The target is a DUF1857 domain-containing protein from Microvirgula.

Target sequence: MQYEHLIEVNDPNNPMLTQLTRQQLWRGLIHRIEAPGEFLPGVEAVTLVSRSDVHIERVMQLGALGVHDRIDLEHEQRLHYHTRAGSNHLGGELVVTIEEPDEGHLFVRFRYDTPVADLPEDGVDYVGYLKAAYRKMDAEAIGLIRELAATDRLDGPAA

Starting minibinder sequence: RRRRRERFEEFFEIFRDLYRHLRRAYRRRGGRLTARQRRMAMMIFNQVFYLDPEEVEEFFEEFER

Predicted starting complex, target first:
């Protein structure tokens, strides 16, 4: 199952929203990787198994569940998650791209490739609900990143 | 260290429309969710919000009440 959606982060014509720099947005997206417990309830521990300027290998611990991924980094441009399948989750890929069609007008595009199979024939739109869940989670993450920026938590050195 | 009830409430709030849809389908059919339906619902929730096996069971117990 392939799905993408776009979230407007900045609209320079809408002064009601906290405006982020590309650097702040990037730091917020990296923070989501490094401190996922601030974004996802139930994370008990995070281990960065390895790290360089171009990748992070990560394990998130949620109770008895360990979630393993590798994230390829293109500084201030793109993140590419590769999440291993587990017994209770499908894994898959997520590409997160910062887009700036006009200066200061920032968007984030989320592109999912999720290996959905064996759908029940019961009239429930399971794929539609998965897409809605992805949109909601990503919108909440962008909202939290705006909050971090507004409280000066994203003004440190670039990751 | 997270509380079971707290995670369930957050799970419900985030996926409220999916939860309502599954609950209506369950009630309309007059029976329990099948093993395939339970598995698929779990796989969907856990793409976004990871539950351990005990929490999965509790979600479906609440769902069936």
């Amino acid at each position: 199952m392939q799905y993408e959606h776009l979230i407007e982060v900045n609209d320079p014509n809408n002064p009601m929203l906290t405006q982020l720099t590309r650097q702040q947005l990037w730091r917020g997206l990296i923070h989501r990787i490094e401190a996922p417990g601030e974004f996802l309830p139930g994370v008990e521990a995070v281990t960065l198994v390895s790290r360089s300027d171009v990748h992070i290998e990560r394990v998130m611990q949620l109770g008895a569940l360990g979630v393993h991924d590798r994230i390829d980094l293109e500084h201030e441009q793109r993140l590419h998650y590769h999440t291993r399948a587990g017994s209770n989750h499908l894994g898959g890929e997520l590409v997160v791209t910062i887009e700036e069609p006009d200066e200061g007008h920032l968007f984030v595009r989320f592109r999912y490739d999720t290996p959905v199979a064996d759908l029940p024939e019961d009239g429930v739109d399971y794929v539609g609900y998965l897409k809605a869940a992805y949109r909601k989670m990503d919108a909440e993450a962008i909202g939290l990143i705006r909050e971090l920026a507004a409280t000066d938590r994203l003004d440190g050195p670039a990751a | 260290r997270r509380r079971r009830r707290e995670r369930f409430e957050e799970f419900f709030e985030i996926f409220r429309d999916l939860y309502r849809h599954l609950r209506r389908a369950y009630r309309r059919r007059g029976g329990r969710l099948t093993a395939r339906q339970r598995r698929m619902a779990m796989m969907i929730f856990n793409q976004v919000f990871y539950l351990d096996p005990e929490e999965v069971e509790e979600f479906f117990e609440e769902f069936e009440r």

All structures and binding changes here are computed from predicted interfaces, not measured.

What does Q47A do in the binder's second helix? Computed binding goes down sharply, and the model cannot place the variant reliably. Gln47 hydrogen-bonds to the target's Tyr134 and the backbone of Leu90 and Gly91, while resting against Thr114 and Leu130. Alanine has neither the reach nor the amide, so it probably removes an anchor.

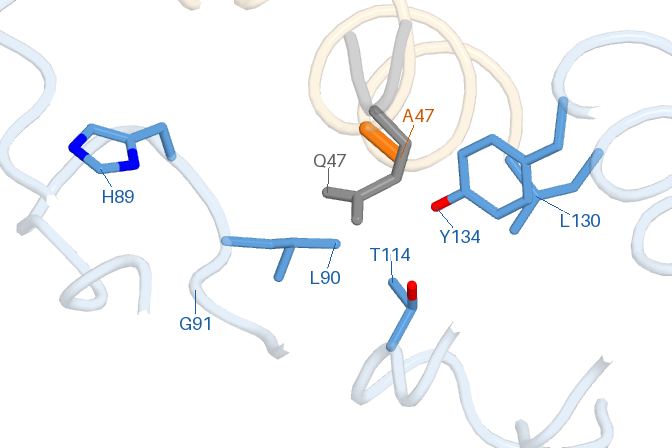
Q47A, with the old side chain gray, the new one orange and target residues, including Leu90, Gly91 and Tyr134, blue. The close-ups each come from a single predicted structure, whose polar contacts are dashed; the discussion ignores those that don't recur across predictions.

How does F49M fare in the loop after that helix? The predicted effect is neutral. Phe49 lies against the target's Leu40 and Pro41, whereas methionine only grazes Leu62. The backbone of binder Asp17 gains a hydrogen bond to target Tyr129, which may compensate, or the ring may simply contribute little.

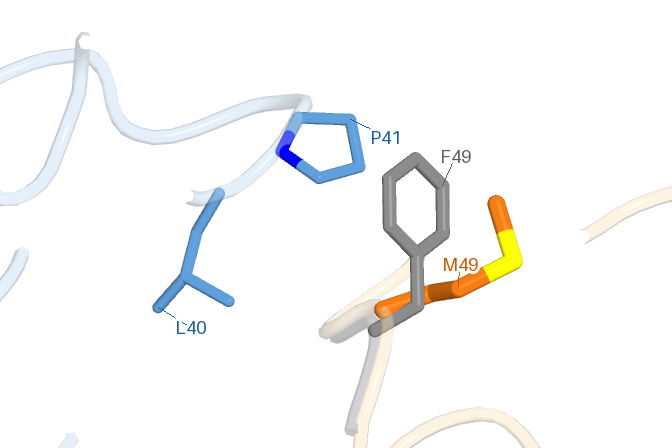
F49M beside target Leu40 and Pro41.

Does P53G, in the third helix, make a difference? Computed binding holds steady. Proline and glycine both just brush the target's Asn88, so the added backbone flexibility comes with little change in contact.

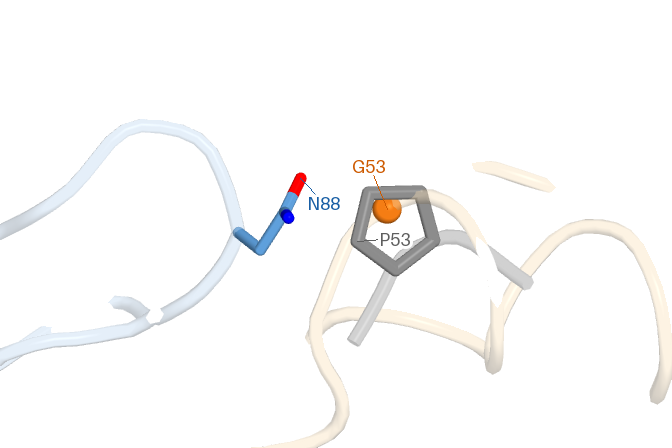
P53G beside target Asn88.

What happens with Q47D? It is computed to be unfavorable. Aspartate loses glutamine's hydrogen bonds and only skims the target's His89, Leu90, Thr114 and Tyr134, although binder Phe11 gains contact with target Pro41. A shorter, charged side chain cannot donate hydrogen bonds and is costly to bury. Together with alanine, it suggests that this site needs length and a neutral polar tip.

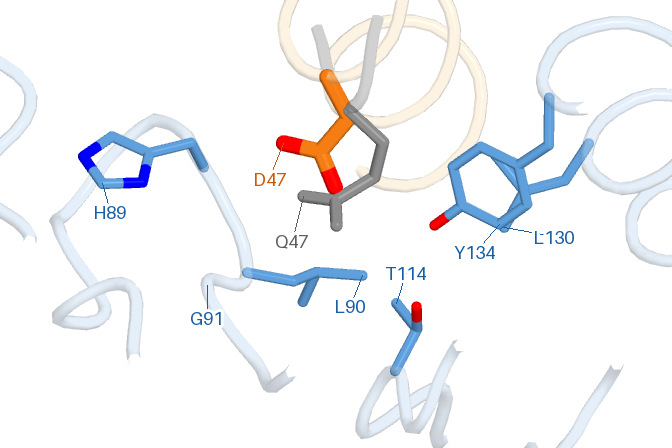
Q47D with target His89, Leu90, Thr114 and Tyr134.

How does the loop mutation Y50L compare? It performs about the same in silico. Tyr50 nestles among the target's Leu40, Leu62, Leu65, Val67 and His89. Leucine keeps Leu62, Val67 and His89, and binder Arg4 newly meets target Pro41. This largely hydrophobic patch appears to accept an aliphatic group in place of a ring.

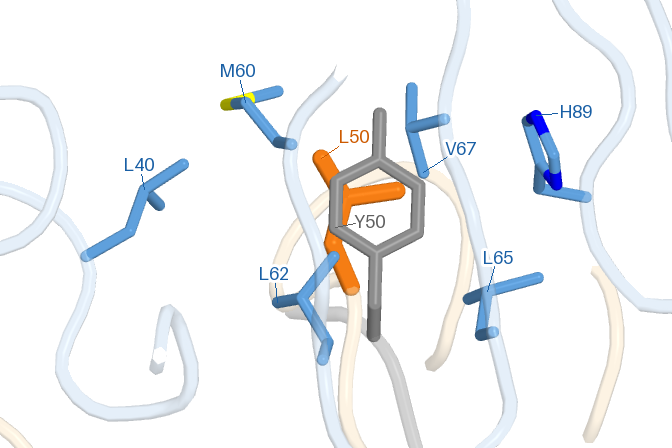
Y50L among target Leu40, Leu62, Leu65, Val67 and His89.

What follows from I14P in the first helix? The predicted effect is negligible. Ile14 touches the target's Lys136, and proline touches both Lys136 and Ala133. Binder Phe11 and Met42 also pick up target Pro41 and Asn88, respectively. Proline usually strains a helix, but these additions may offset that.

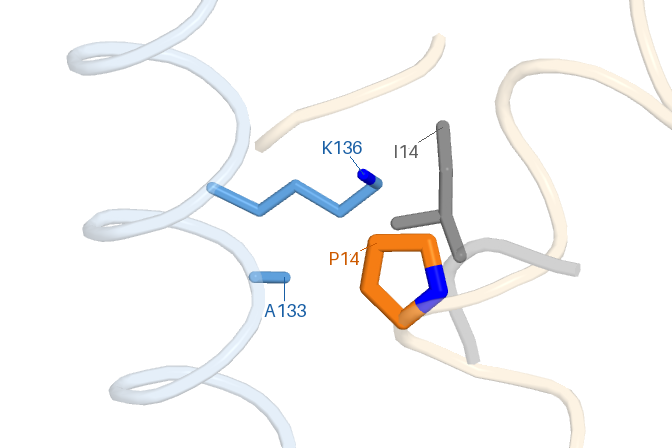
I14P near target Ala133 and Lys136, with the old binder overlaid on the new pose.

Does H21R, further along that helix, shift the prediction? Computed binding stays level. Arginine gives up histidine's contact with the target's Val124 but still leans on Tyr129 and hydrogen-bonds to it. Either polar side chain seems able to partner this tyrosine.

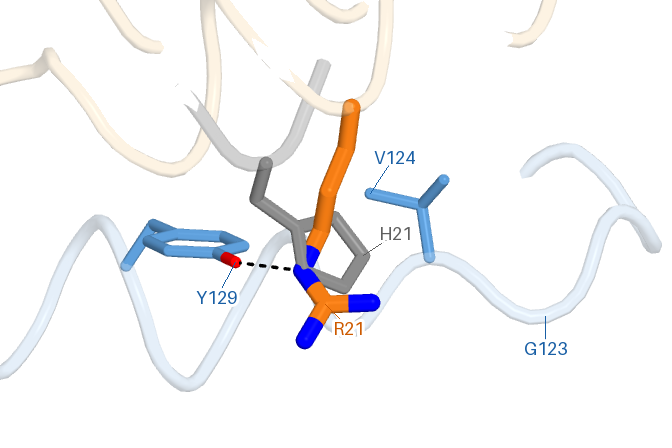
H21R beside target Val124 and Tyr129.

What about R2K, near the binder's N-terminus? It is computed to be neutral. Neither residue makes lasting contact with the target, and the positive charge is preserved.

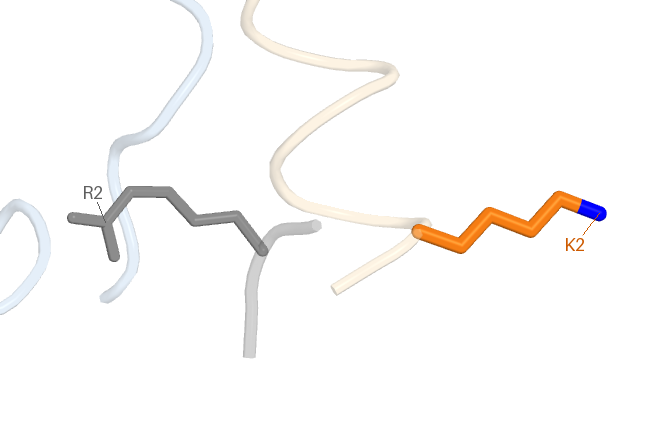
R2K, with the old binder overlaid on the new pose and no target residue close enough to draw.

How does I44L perform in the second helix? It matches the starting design in silico. Both isomers sit against the target's Tyr126 and Leu130, suggesting that hydrophobic bulk counts for more here than branching.

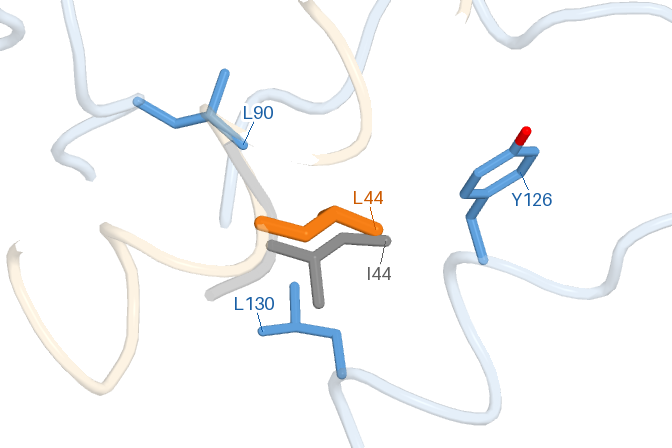
I44L beside target Tyr126 and Leu130.

What does the same swap do in the first helix, as I14L? Computed binding hardly moves. Leucine keeps the target's Lys136 and adds Met137. Binder Arg36 gains a salt bridge with target Glu121, while binder Met40 lets go of target Leu119 and Pro120, so gains and losses may cancel. No mutation so far is retained.

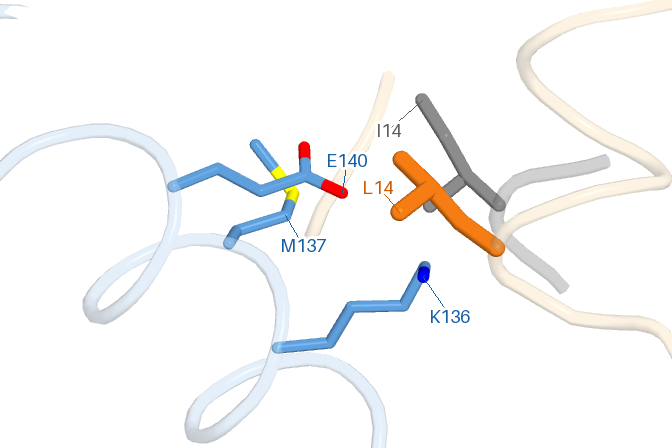
I14L near target Lys136, Met137 and Glu140.

What is the effect of F11L, also in the first helix? The predicted effect is positive, and this variant becomes the parent sequence, the best design so far, on which further mutations are built. Neither side chain contacts the target consistently. Elsewhere, binder Asp52 gains a hydrogen bond to the backbone of target Ala64, and binder Pro53 settles against target Asn88. The benefit may be indirect, since local contacts do not explain it.

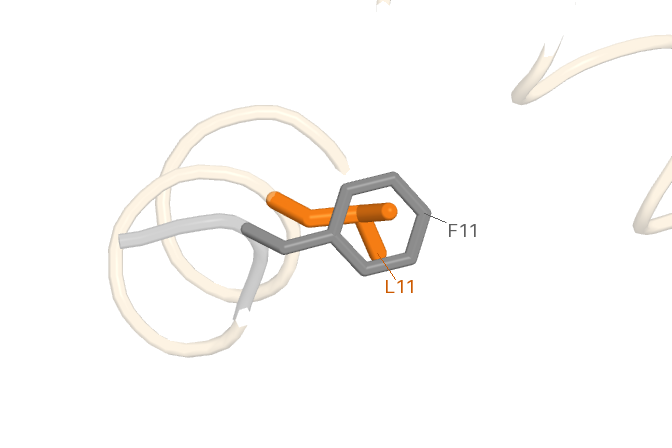
F11L, with no target residue close enough to draw.

How does Y50G fare on this parent sequence? It underperforms badly in silico, with no dependable binding pose. Glycine leaves nothing to cover the target's Leu40, Leu62, Leu65, Val67 and His89, and it loosens the binder's loop. Since leucine was tolerated earlier, the likely requirement is a substantial hydrophobic side chain.

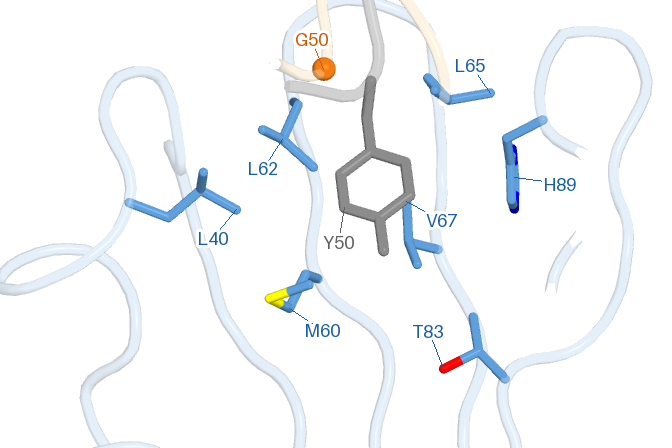
Y50G near target Leu40, Leu62, Val67 and His89, with the variant overlaid on the earlier design's pose.

What does N46D do in the second helix? Computed binding goes down. Asn46 hydrogen-bonds to the backbone of the target's Asn88, whereas aspartate touches His89 and bonds to the backbone of Leu90. Binder Gln47 gains a bond to target Tyr134, but binder Arg7 loses one to the backbone of target Pro41, and nonpolar contacts reshuffle. A neutral amide, able to donate as well as accept hydrogen bonds, probably suits this target loop better.

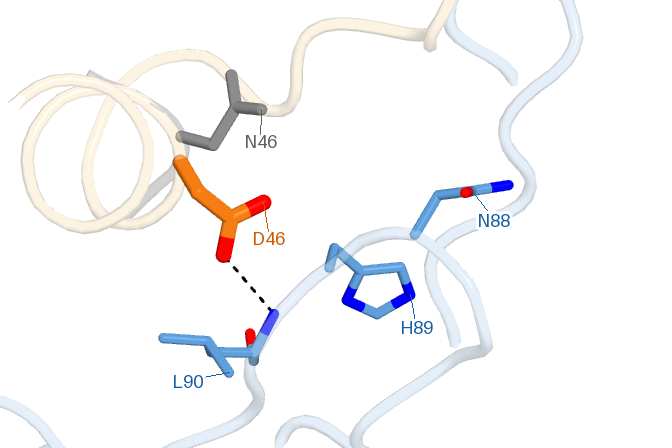
N46D beside target Asn88, His89 and Leu90.

What comes of E10H in the first helix? It is computed to be strongly favorable, and joins F11L in the parent sequence. Glu10 touches only the target's Pro41. Histidine keeps that contact, reaches Met137 and hydrogen-bonds to Glu140, while the backbone of binder Ile14 gains a bond to target Lys136. The ring plausibly helps by covering nonpolar surface and replacing a negative charge near Glu140 with a hydrogen-bond donor.

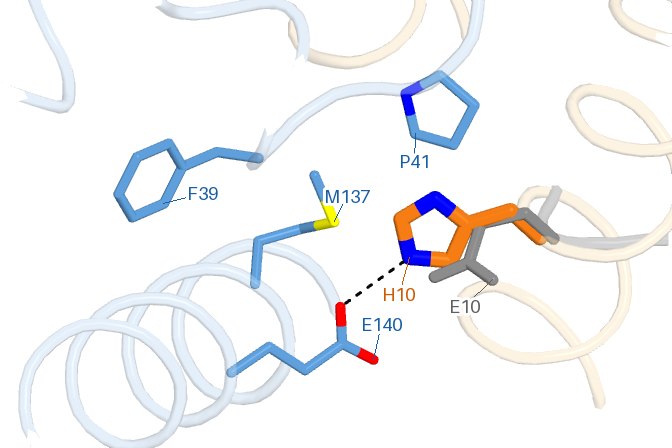
E10H with target Pro41, Met137 and Glu140.

How does I14P behave with E10H/F11L in place? This time the predicted effect is negative. Ile14 now contacts the target's Ala133, Lys136 and Met137. Proline adds Ala132 but loses Met137 and the backbone bond to Lys136. The pose shifts, bringing binder Phe8 onto target residues 38 to 40 and pulling binder Arg7 off target Pro41 and Gly42. Proline probably costs more here because the helix has more interactions to lose.

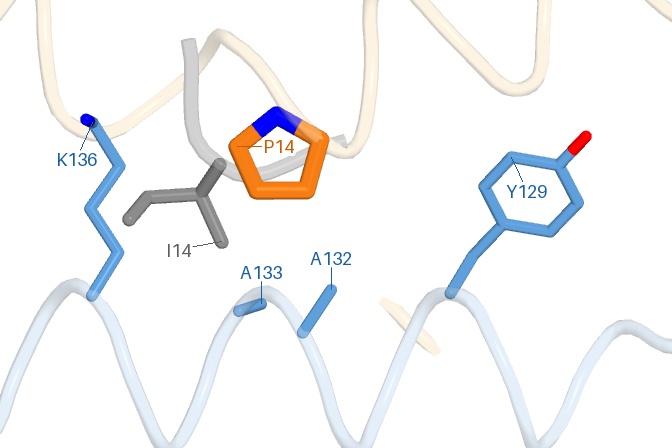
I14P near target Ala132, Ala133 and Lys136, with the old binder overlaid on the new pose.

What does V48A do at the end of the second helix? It underperforms the parent sequence in silico. Val48 contacts the target's Tyr134 and Met137, but alanine reaches only Met137. Binder Phe49 gains contact with that methionine as binder His10 loses it, and binder Asp52 and Pro53 ease away from the target. Valine's extra bulk likely fills space and steadies its neighbors.

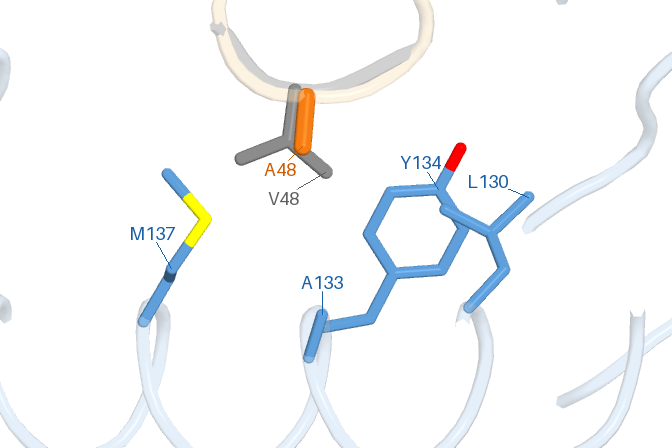
V48A beside target Tyr134 and Met137.

The best design overall is E10H/F11L, predicted to bind much better than the start, with a confidently modelled interface.

Final sequence: RRRRRERFEHLFEIFRDLYRHLRRAYRRRGGRLTARQRRMAMMIFNQVFYLDPEEVEEFFEEFER

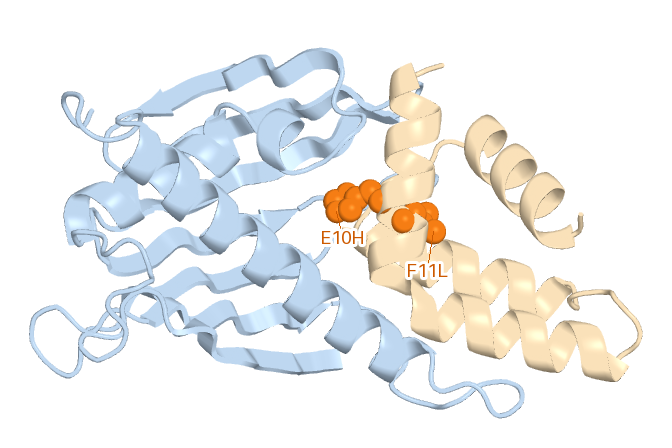
The final complex, with the target pale blue, the binder pale orange and the E10H/F11L side chains as orange spheres.

For this target, the predictions favor glutamine at binder position 47, bonding to the backbone of target Leu90 and Gly91, and a sizable hydrophobe at 50, covering target Leu62, Val67 and His89. They favor histidine at 10 facing target Glu140, asparagine at 46 beside target Asn88, and valine at 48 against target Tyr134 and Met137. Leucine is preferred to phenylalanine at 11, apparently indirectly. On the starting design, isoleucine or leucine serves at 14 and 44, and histidine or arginine at 21, while 2, 49 and 53 tolerate the substitutions tried. The predictions argue against aspartate at 46 or 47, against stripping 47, 48 or 50 down to the smallest residues, and against proline at 14 once the first helix is more fully engaged.